# Side-chain replacements in a nanobody against acylphosphatase

The target is an acylphosphatase from Gammaproteobacteria.

Target sequence: MSHICVKATVSGRVQRVGFRFHTAHEGLKHSLTGYARNEADGSVTVLMCGEERNVEALLAWLVQGPPTANVIQLVHEHVDWQAIDGFSIQ

Starting nanobody: QVQLVESGGGMVQPGGSLRLSCAASGFKFSEYLMSWVRRAPGKGPEWVSTITRDGSYKNYADSVKGRFTISRDNAKNTLYLQMNSLKPEDTALYYCAAEDIYENPQHWGQGTQVTVSS

Backbone model:
């Protein structure tokens, strides 16, 4: 199993609905590090780093997100490894 | 080249069951995260369920949780949706979709109709 980082941009009604908190919680459950950050355009950027299988699991969760959110689009790409402690909200 | 072909739809009474299939060709099915999405009459697309490449993680919309089961057979390049306890609200055109976790192309099928009516 390889360790990878994936960066996702999540669009829709995803700010001020608990999205970052739930994303960080799910990331920690899958033993991932990274962050969930609100962007000025209303989207949320999620960096997720760890074992490929666990990154995949978080991506599968992000397709829906928490019930309080409405995810319209999920765009993601593999990025270079980043050494990050924990899973923060930004 | 890339094809996703859904089948198994039909008419069924409330409380009934159907099993949808999605046959994939033209790409390496086992490398793709797979989803079911539905479109009810007069509505936009609604996500139903997603399954990881090896099937180890599955996620469901709240409206179908406990009634629908997503699965895949990578040896047969086929995705499935077992639908139990069907309701009239489940009436929709059901599509499968494929997503590569390293790059973000999505491939879609043409859909299979499910009609739940008394």
């Amino acid at each position: 199993m390889s360790h990878i980082c994936v960066k996702a941009t999540v669009s829709g009604r995803v700010q001020r609905v608990g999205f970052r908190f739930h994303t960080a919680h799910e990331g920690l459950k899958h033993s991932l590090t990274g962050y969930a950050r609100n962007e000025a355009d209303g989207s949320v950027t999620v960096l997720m780093c760890g074992e490929e299988r666990n990154v995949e699991a978080l991506l599968a969760w992000l397709v829906q997100g928490p019930p309080t959110a409405n995810v319209i689009q999920l765009v993601h790409e593999h990025v270079d490894w980043q050494a990050i402690d924990g899973f923060s909200i930004q | 080249q890339v094809q996703l072909v859904e089948s198994g739809g039909g008419m069924v009474q409330p409380g009934g069951s159907l099993r949808l299939s999605c046959a994939a060709s033209g790409f390496k099915f086992s490398e793709y995260l797979m989803s079911w999405v539905r479109r009810a009459p007069g509505k936009g697309p609604e996500w139903v369920s997603t399954i990881t490449r090896d099937g180890s993680y599955k996620n469901y919309a709240d409206s179908v949780k406990g009634r629908f089961t997503i699965s895949r057979d990578n040896a047969k390049n086929t995705l499935y949706l077992q639908m139990n306890s069907l309701k009239p609200e489940d009436t929709a055109l059901y599509y499968c979709a494929a997503e590569d976790i390293y790059e973000n192309p999505q491939h879609w099928g043409q859909g299979t109709q499910v009609t739940v009516s008394s």

All structures and binding effects here come from computation, not measurement.

## L33I/D100S/I101F

In the binder's CDR1, Leu33 rests against target Glu56 and Ala60. In its CDR3, Asp100 grazes target His76, while Ile101 meets target Glu52, Glu56 and Leu59 and makes a backbone hydrogen bond to His76. Does L33I/D100S/I101F leave binding intact?

Yes, and predicted binding improves greatly. This mutant becomes the parent, the design on which further replacements are made. Phe101 keeps isoleucine's contacts, reaches target Ile4 and His78, and adds a backbone hydrogen bond to His78. Ser100 bonds through its backbone to target His76, which binder Glu99 releases, and Ile33 loses target Ala60. The three replacements arrive together, so their shares are unresolved.

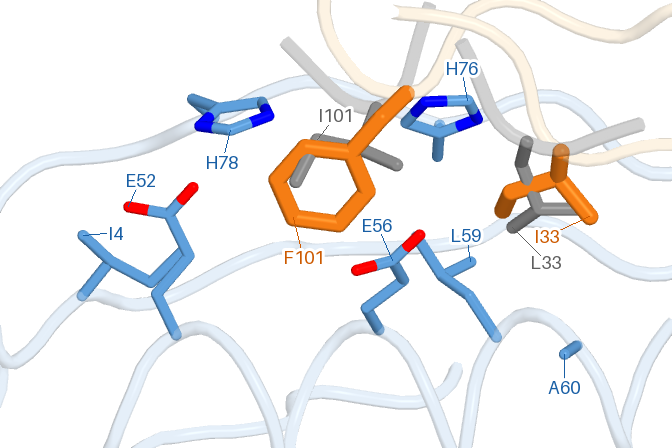
I101F and L33I (old side chains gray, new ones orange) are shown with target residues (blue) including Ile4, Glu56, Leu59 and His78. Dashes in these pictures mark polar contacts in a single prediction; the text counts only contacts that most of the models share.

## F101I

Binder Phe101 spans target Glu52, Glu56 and Leu59 on a helix and Ile4 and His78 on strands. What consequence does reverting it to isoleucine have for binding?

Predicted binding becomes far weaker, and the parent stays. Ile101 holds the helix but loses target Ile4 and His78. This isolates position 101 and suggests that the ring matters because it reaches helix and strands at once.

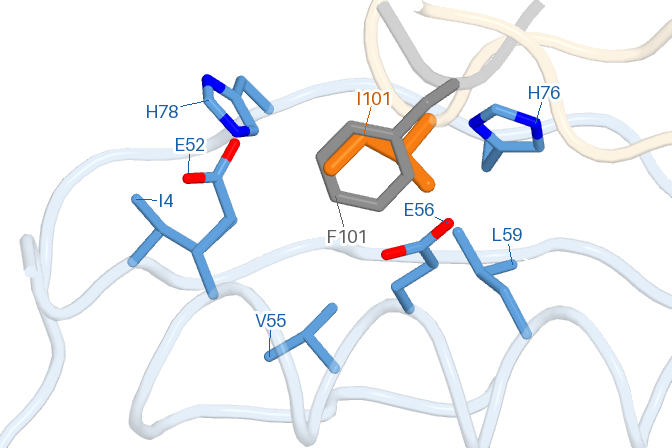
F101I is shown with target residues including Ile4, Glu52, Leu59 and His78.

## P105E

Pro105, in the binder's CDR3, has no lasting contact with the target. Is P105E a good idea or a bad idea for binding?

A good idea: predicted affinity rises, and the mutant becomes the parent. Glu105 also stays clear of the target, and binder Asn104 stops packing against target His76. The contacts do not explain the gain.

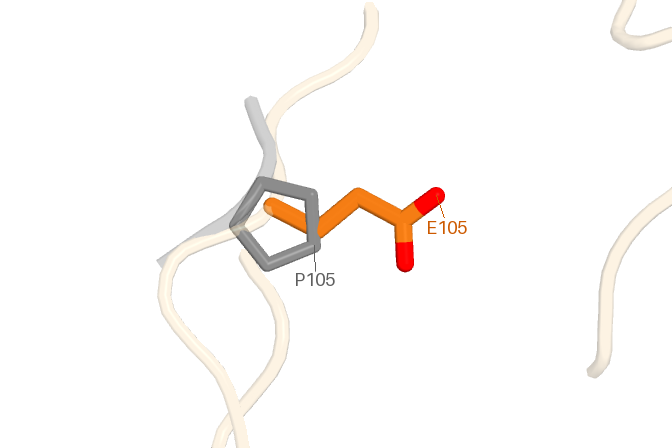
P105E is shown with no target residue close enough to draw.

## S35D/T50I/S56I

Binder Ser35 in CDR1 brushes target Val63. In CDR2, Thr50 lies against target Ala60, and Ser56 just reaches target Arg53. Is S35D/T50I/S56I affinity-enhancing, affinity-reducing or neutral?

It is predicted to be affinity-reducing and is set aside. Ile50 adds contact with target Val63, but neither Asp35 nor Ile56 engages the target, and binder Ser100 loses its backbone bond to target His76. An unpaired charge at position 35 may be costly, though no mutant tests it alone.

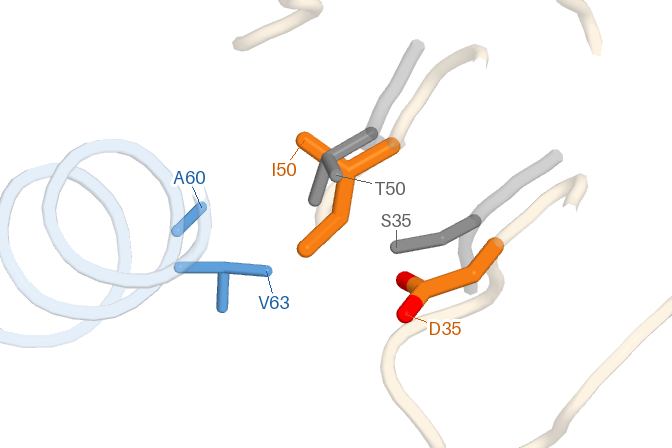
T50I and S35D are shown with target Ala60 and Val63.

## S56W/F101Y/N104L

Binder Ser56 skims target Arg53, and binder Phe101 links the target's helix and strands. Asn104 in CDR3 hydrogen-bonds to the backbone of target His76. How does S56W/F101Y/N104L change binding?

It erodes predicted binding, so the parent stands. Trp56 settles against target Arg53, and Leu104 against target Val75. Tyr101 hydrogen-bonds to target Glu52 but loses Ile4 and the backbone bond to His78, while binder Tyr102 releases target Glu52 and His78. The added hydroxyl may shift the ring and compete with Tyr102, although the other replacements could contribute.

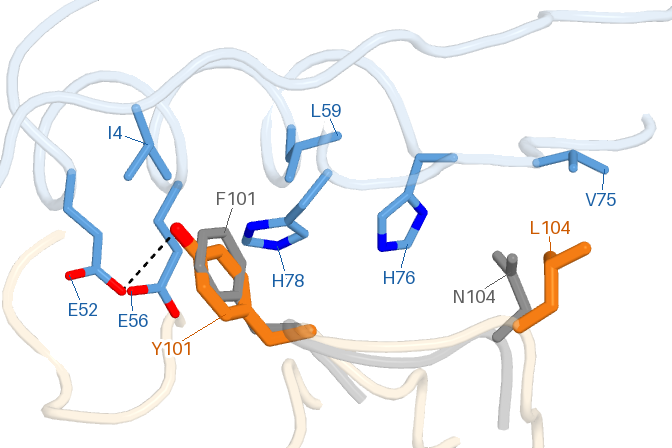
F101Y and N104L are shown with target residues including Ile4, Glu52, Val75 and His78.

## T50L/R53T/F101G

Binder Thr50 touches target Ala60, and binder Phe101 covers the patch around target Leu59 and His78. The binder's own Arg53, in CDR2, forms salt bridges with target Glu52 and Glu56. With T50L/R53T/F101G, is binding tightened or loosened?

Greatly loosened, by the look of the prediction, and the mutant is dropped. No reliable bound arrangement emerges, so new contacts cannot be described. Removing the ring and the positive charge together probably takes away two anchors.

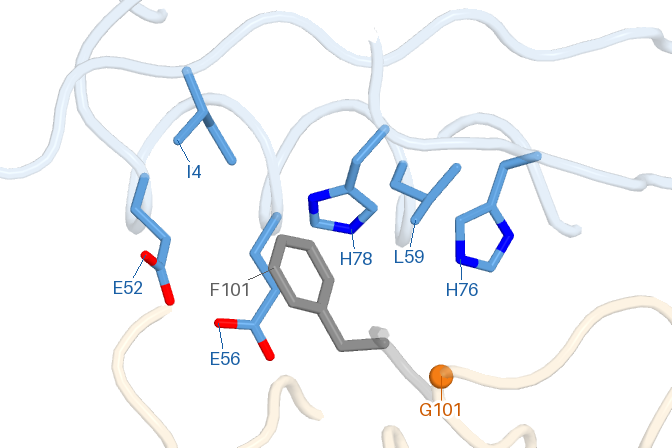
F101G, laid onto the parent's pose, is shown with target residues including Ile4, Leu59 and His78.

## E99M

Glu99, in the binder's CDR3, makes only glancing contact with target Leu74 and His76. Does E99M leave binding intact?

Yes, and computed binding improves greatly, making this mutant the parent. Met99 nestles against target Leu59, Leu74 and His76. Binder Ile33 also gains target Leu59, and binder Gln106 hydrogen-bonds to the backbone of target Leu74. A flexible nonpolar chain likely suits these leucines better than a carboxylate, which is costly to strip of water.

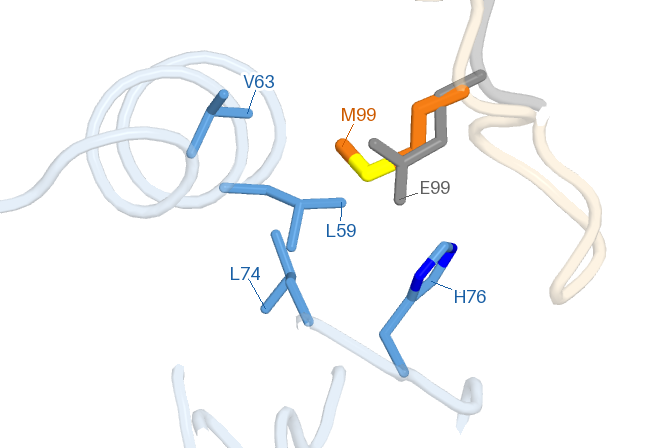
E99M is shown with target Leu59, Val63, Leu74 and His76.

## K28T

Lys28, in the binder's CDR1, has no stable partner on the target. What consequence does K28T have for binding?

Essentially none; predicted binding is about the same, and the parent keeps Lys28. Thr28 finds no partner either, which suggests that this position lies outside the interface.

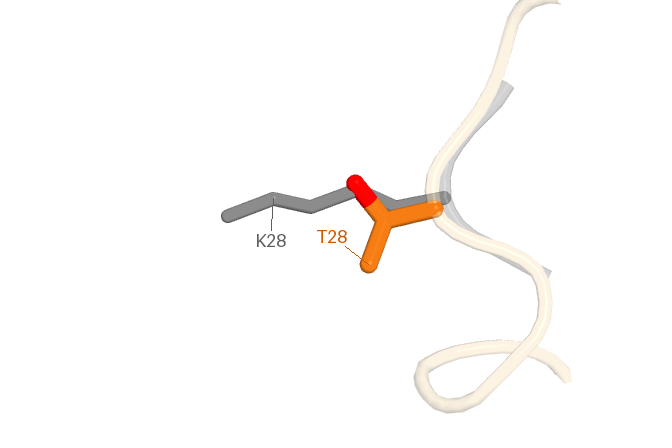
K28T is shown with no target residue near enough to include.

## T52N/R53E/Y57A

In the binder's CDR2, Thr52 touches target Glu56, Arg53 pairs with target Glu52 and Glu56, and Tyr57 lies over target His30, Ala57 and Ala60. Is T52N/R53E/Y57A a good idea or a bad idea for binding?

A bad idea; predicted binding drops sharply, and the parent remains. The mutant cannot be placed on the target with confidence. Glu53 would plausibly repel the target's two glutamates, and Ala57 lacks tyrosine's broad packing surface, but the individual effects are not separated.

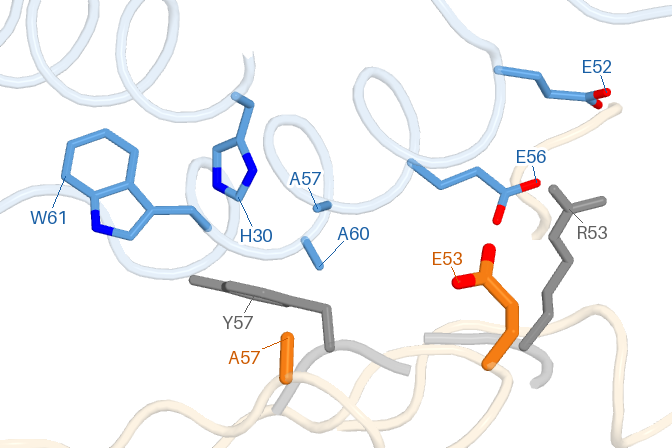
R53E and Y57A are shown with target residues including His30, Glu52, Glu56 and Ala60.

## R53W

Besides its salt bridges, binder Arg53 leans on target Glu56 and makes a backbone hydrogen bond to it. Would you class R53W as affinity-enhancing, affinity-reducing or neutral?

It is strongly affinity-reducing in the prediction and is not kept. Trp53 lies against both target glutamates and hydrogen-bonds to Glu56, but the salt bridges vanish, and binder Asp54 now sits near the like charge of target Glu56. Packing apparently cannot substitute for positive charge at this acidic patch.

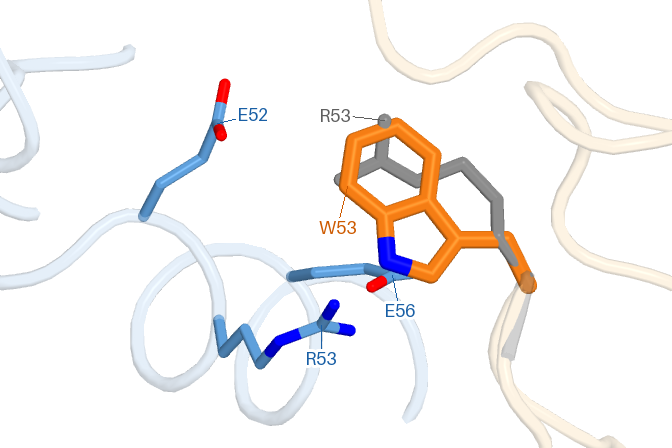
The binder's R53W is shown with target Glu52, Arg53 and Glu56.

## S100L

Ser100, in the binder's CDR3, holds target His76 through a backbone hydrogen bond. Briefly, how does S100L change binding?

It leaves predicted binding much as it is, and the parent keeps serine. Leu100 makes the same bond, while binder Tyr102 gains packing against target Glu52 and binder Met99 loses target Leu74. The replacement is probably tolerated because the main chain supplies the contact.

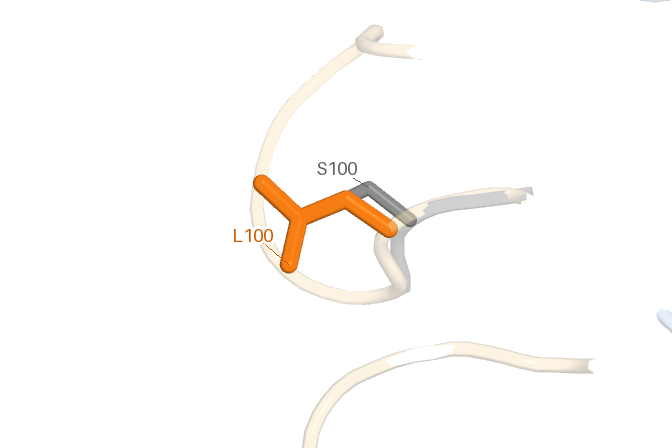
S100L is shown with no target residue within drawing distance.

## R53N

Binder Arg53 offers its positive charge to both Glu52 and Glu56 on the target helix. With R53N, is binding tightened or loosened?

Loosened, going by the prediction, so arginine stays. Asn53 keeps the packing and backbone bond to target Glu56 and adds a hydrogen bond to it, but forms no salt bridge. As with tryptophan, the missing charge is the likely cause.

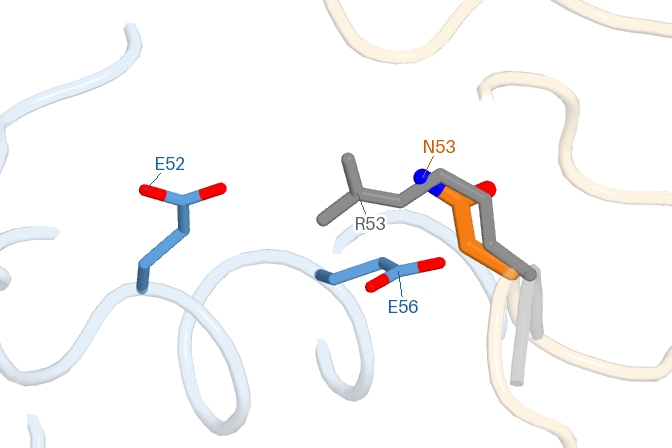
R53N is shown with target Glu52 and Glu56.

## S100H

Binder Ser100 sits between Met99 and Phe101 in CDR3, its backbone bonded to target His76. Does S100H leave binding intact?

Yes, predicted binding is essentially untouched, and the parent is retained. His100 preserves the backbone bond. Serine, leucine and histidine fare alike, supporting the inference that this position works mainly through its backbone.

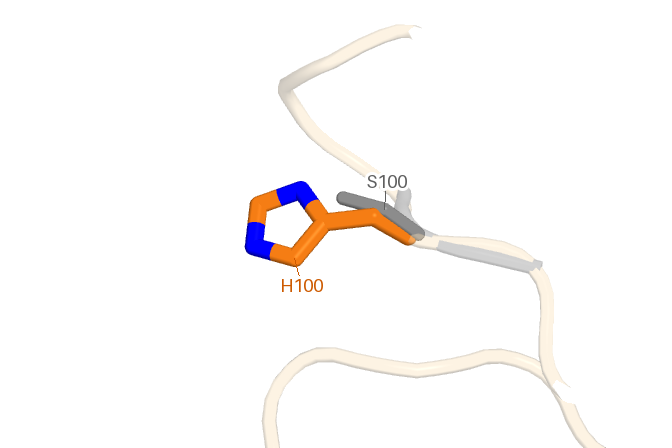
S100H is shown with no target residue close enough to appear.

## I33L/F101I/Y102R

Binder Ile33 contacts target Glu56 and Leu59. In CDR3, Phe101 extends to target Ile4 and His78, and Tyr102 hydrogen-bonds to target Glu52. What consequence does I33L/F101I/Y102R have for binding?

Modelled binding becomes weaker, and none of the replacements is carried forward. Arg102 forms a salt bridge with target Glu52, and Leu33 trades target Glu56 for Ala60. Ile101 loses all contact with the target's strands, and binder Met99 leaves target Leu59 and Leu74. The decline fits the result for F101I alone, while the separate value of Arg102 is unknown.

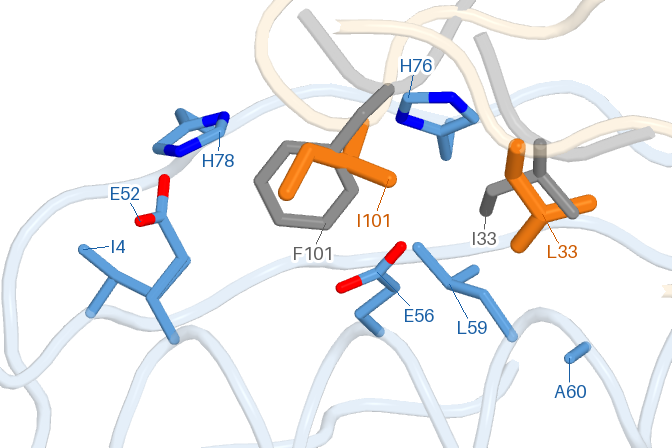
F101I and I33L are shown with target residues including Ile4, Leu59, Ala60 and His78.

## T52R

The small Thr52 of the binder's CDR2 sits against negatively charged Glu56 of the target. Is T52R a good idea or a bad idea for binding?

A bad idea; computed affinity falls steeply, and threonine stays. Arg52 does form a salt bridge with target Glu56, and it touches target Arg53 and bonds to its backbone. However, binder Asp54 loses its salt bridge to target Arg53, and binder Tyr57 loses target His30 and Ala57. The long side chain seems to disrupt more than it adds.

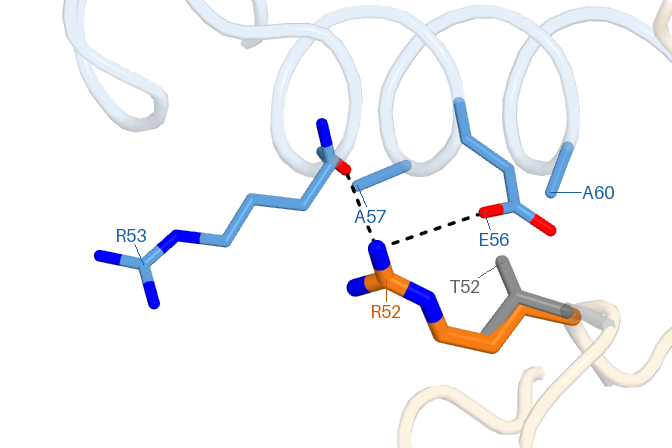
T52R is shown with target Arg53, Glu56, Ala57 and Ala60.

## T52S/R53K/N59D

In the binder's CDR2, Thr52 meets target Glu56, Arg53 bridges target Glu52 and Glu56, and Asn59 grazes target Trp61. Is T52S/R53K/N59D affinity-enhancing, affinity-reducing or neutral?

It is expected to be affinity-reducing, so the parent stands. Ser52 still touches target Glu56, and Asp59 still only skims target Trp61. Lys53 keeps the salt bridge to target Glu52 but not the one to Glu56. Lysine's compact charged tip may span two carboxylates less well than arginine's broad one, though the other replacements may share the blame.

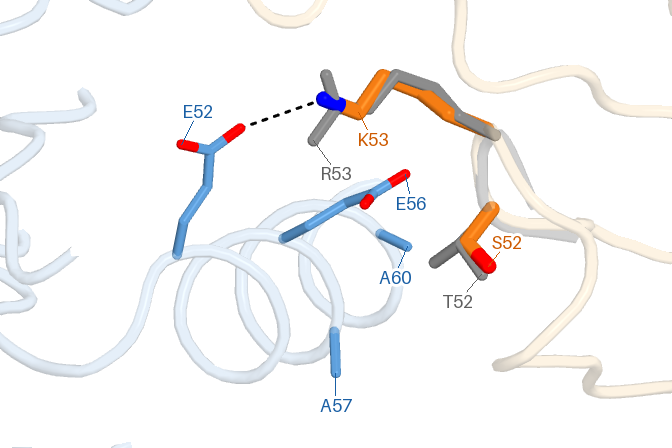
R53K and T52S are shown with target Glu52, Glu56, Ala57 and Ala60.

## L33I/E99M/D100S/I101F/P105E

The best design overall carries these five replacements and is predicted to bind far better than the starting nanobody, with a confidently modelled interface.

Final sequence: QVQLVESGGGMVQPGGSLRLSCAASGFKFSEYIMSWVRRAPGKGPEWVSTITRDGSYKNYADSVKGRFTISRDNAKNTLYLQMNSLKPEDTALYYCAAMSFYENEQHWGQGTQVTVSS

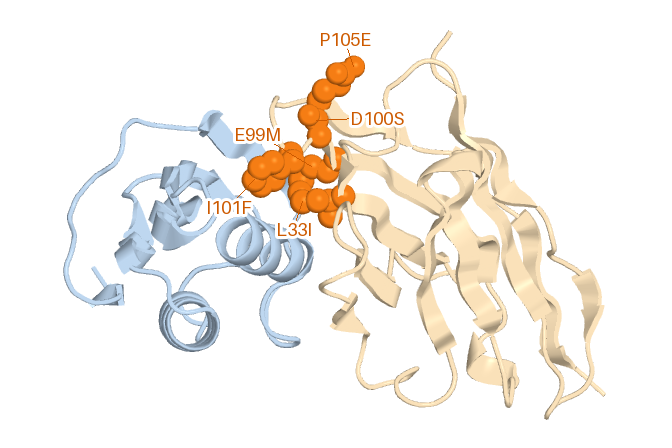
The final complex is shown with the target pale blue, the binder pale orange and the side chains that differ from the start as orange spheres.

In the binder's CDR3, the predictions favor nonpolar side chains that join the target's helix to its strands. Phe101 reaches from target Glu52, Glu56 and Leu59 to Ile4 and His78, and Met99 covers target Leu59, Leu74 and His76. Binder position 100 supplies a backbone hydrogen bond and accepts serine, leucine or histidine. Glutamate is preferred to proline at 105 for reasons the contacts leave open, and Ile33 in CDR1 is carried along without a test of its own.

In CDR2, they favor arginine at 53 to pair with both target Glu52 and Glu56. A compact residue such as threonine at binder position 52 appears to leave room for the contacts of binder Asp54 and Tyr57.

The predictions argue against shrinking binder Phe101, returning glutamate to 99, removing the positive charge at 53, or crowding 52 with arginine. They also warn against judging a mutant by a new salt bridge or hydrogen bond without checking which existing contacts it loses.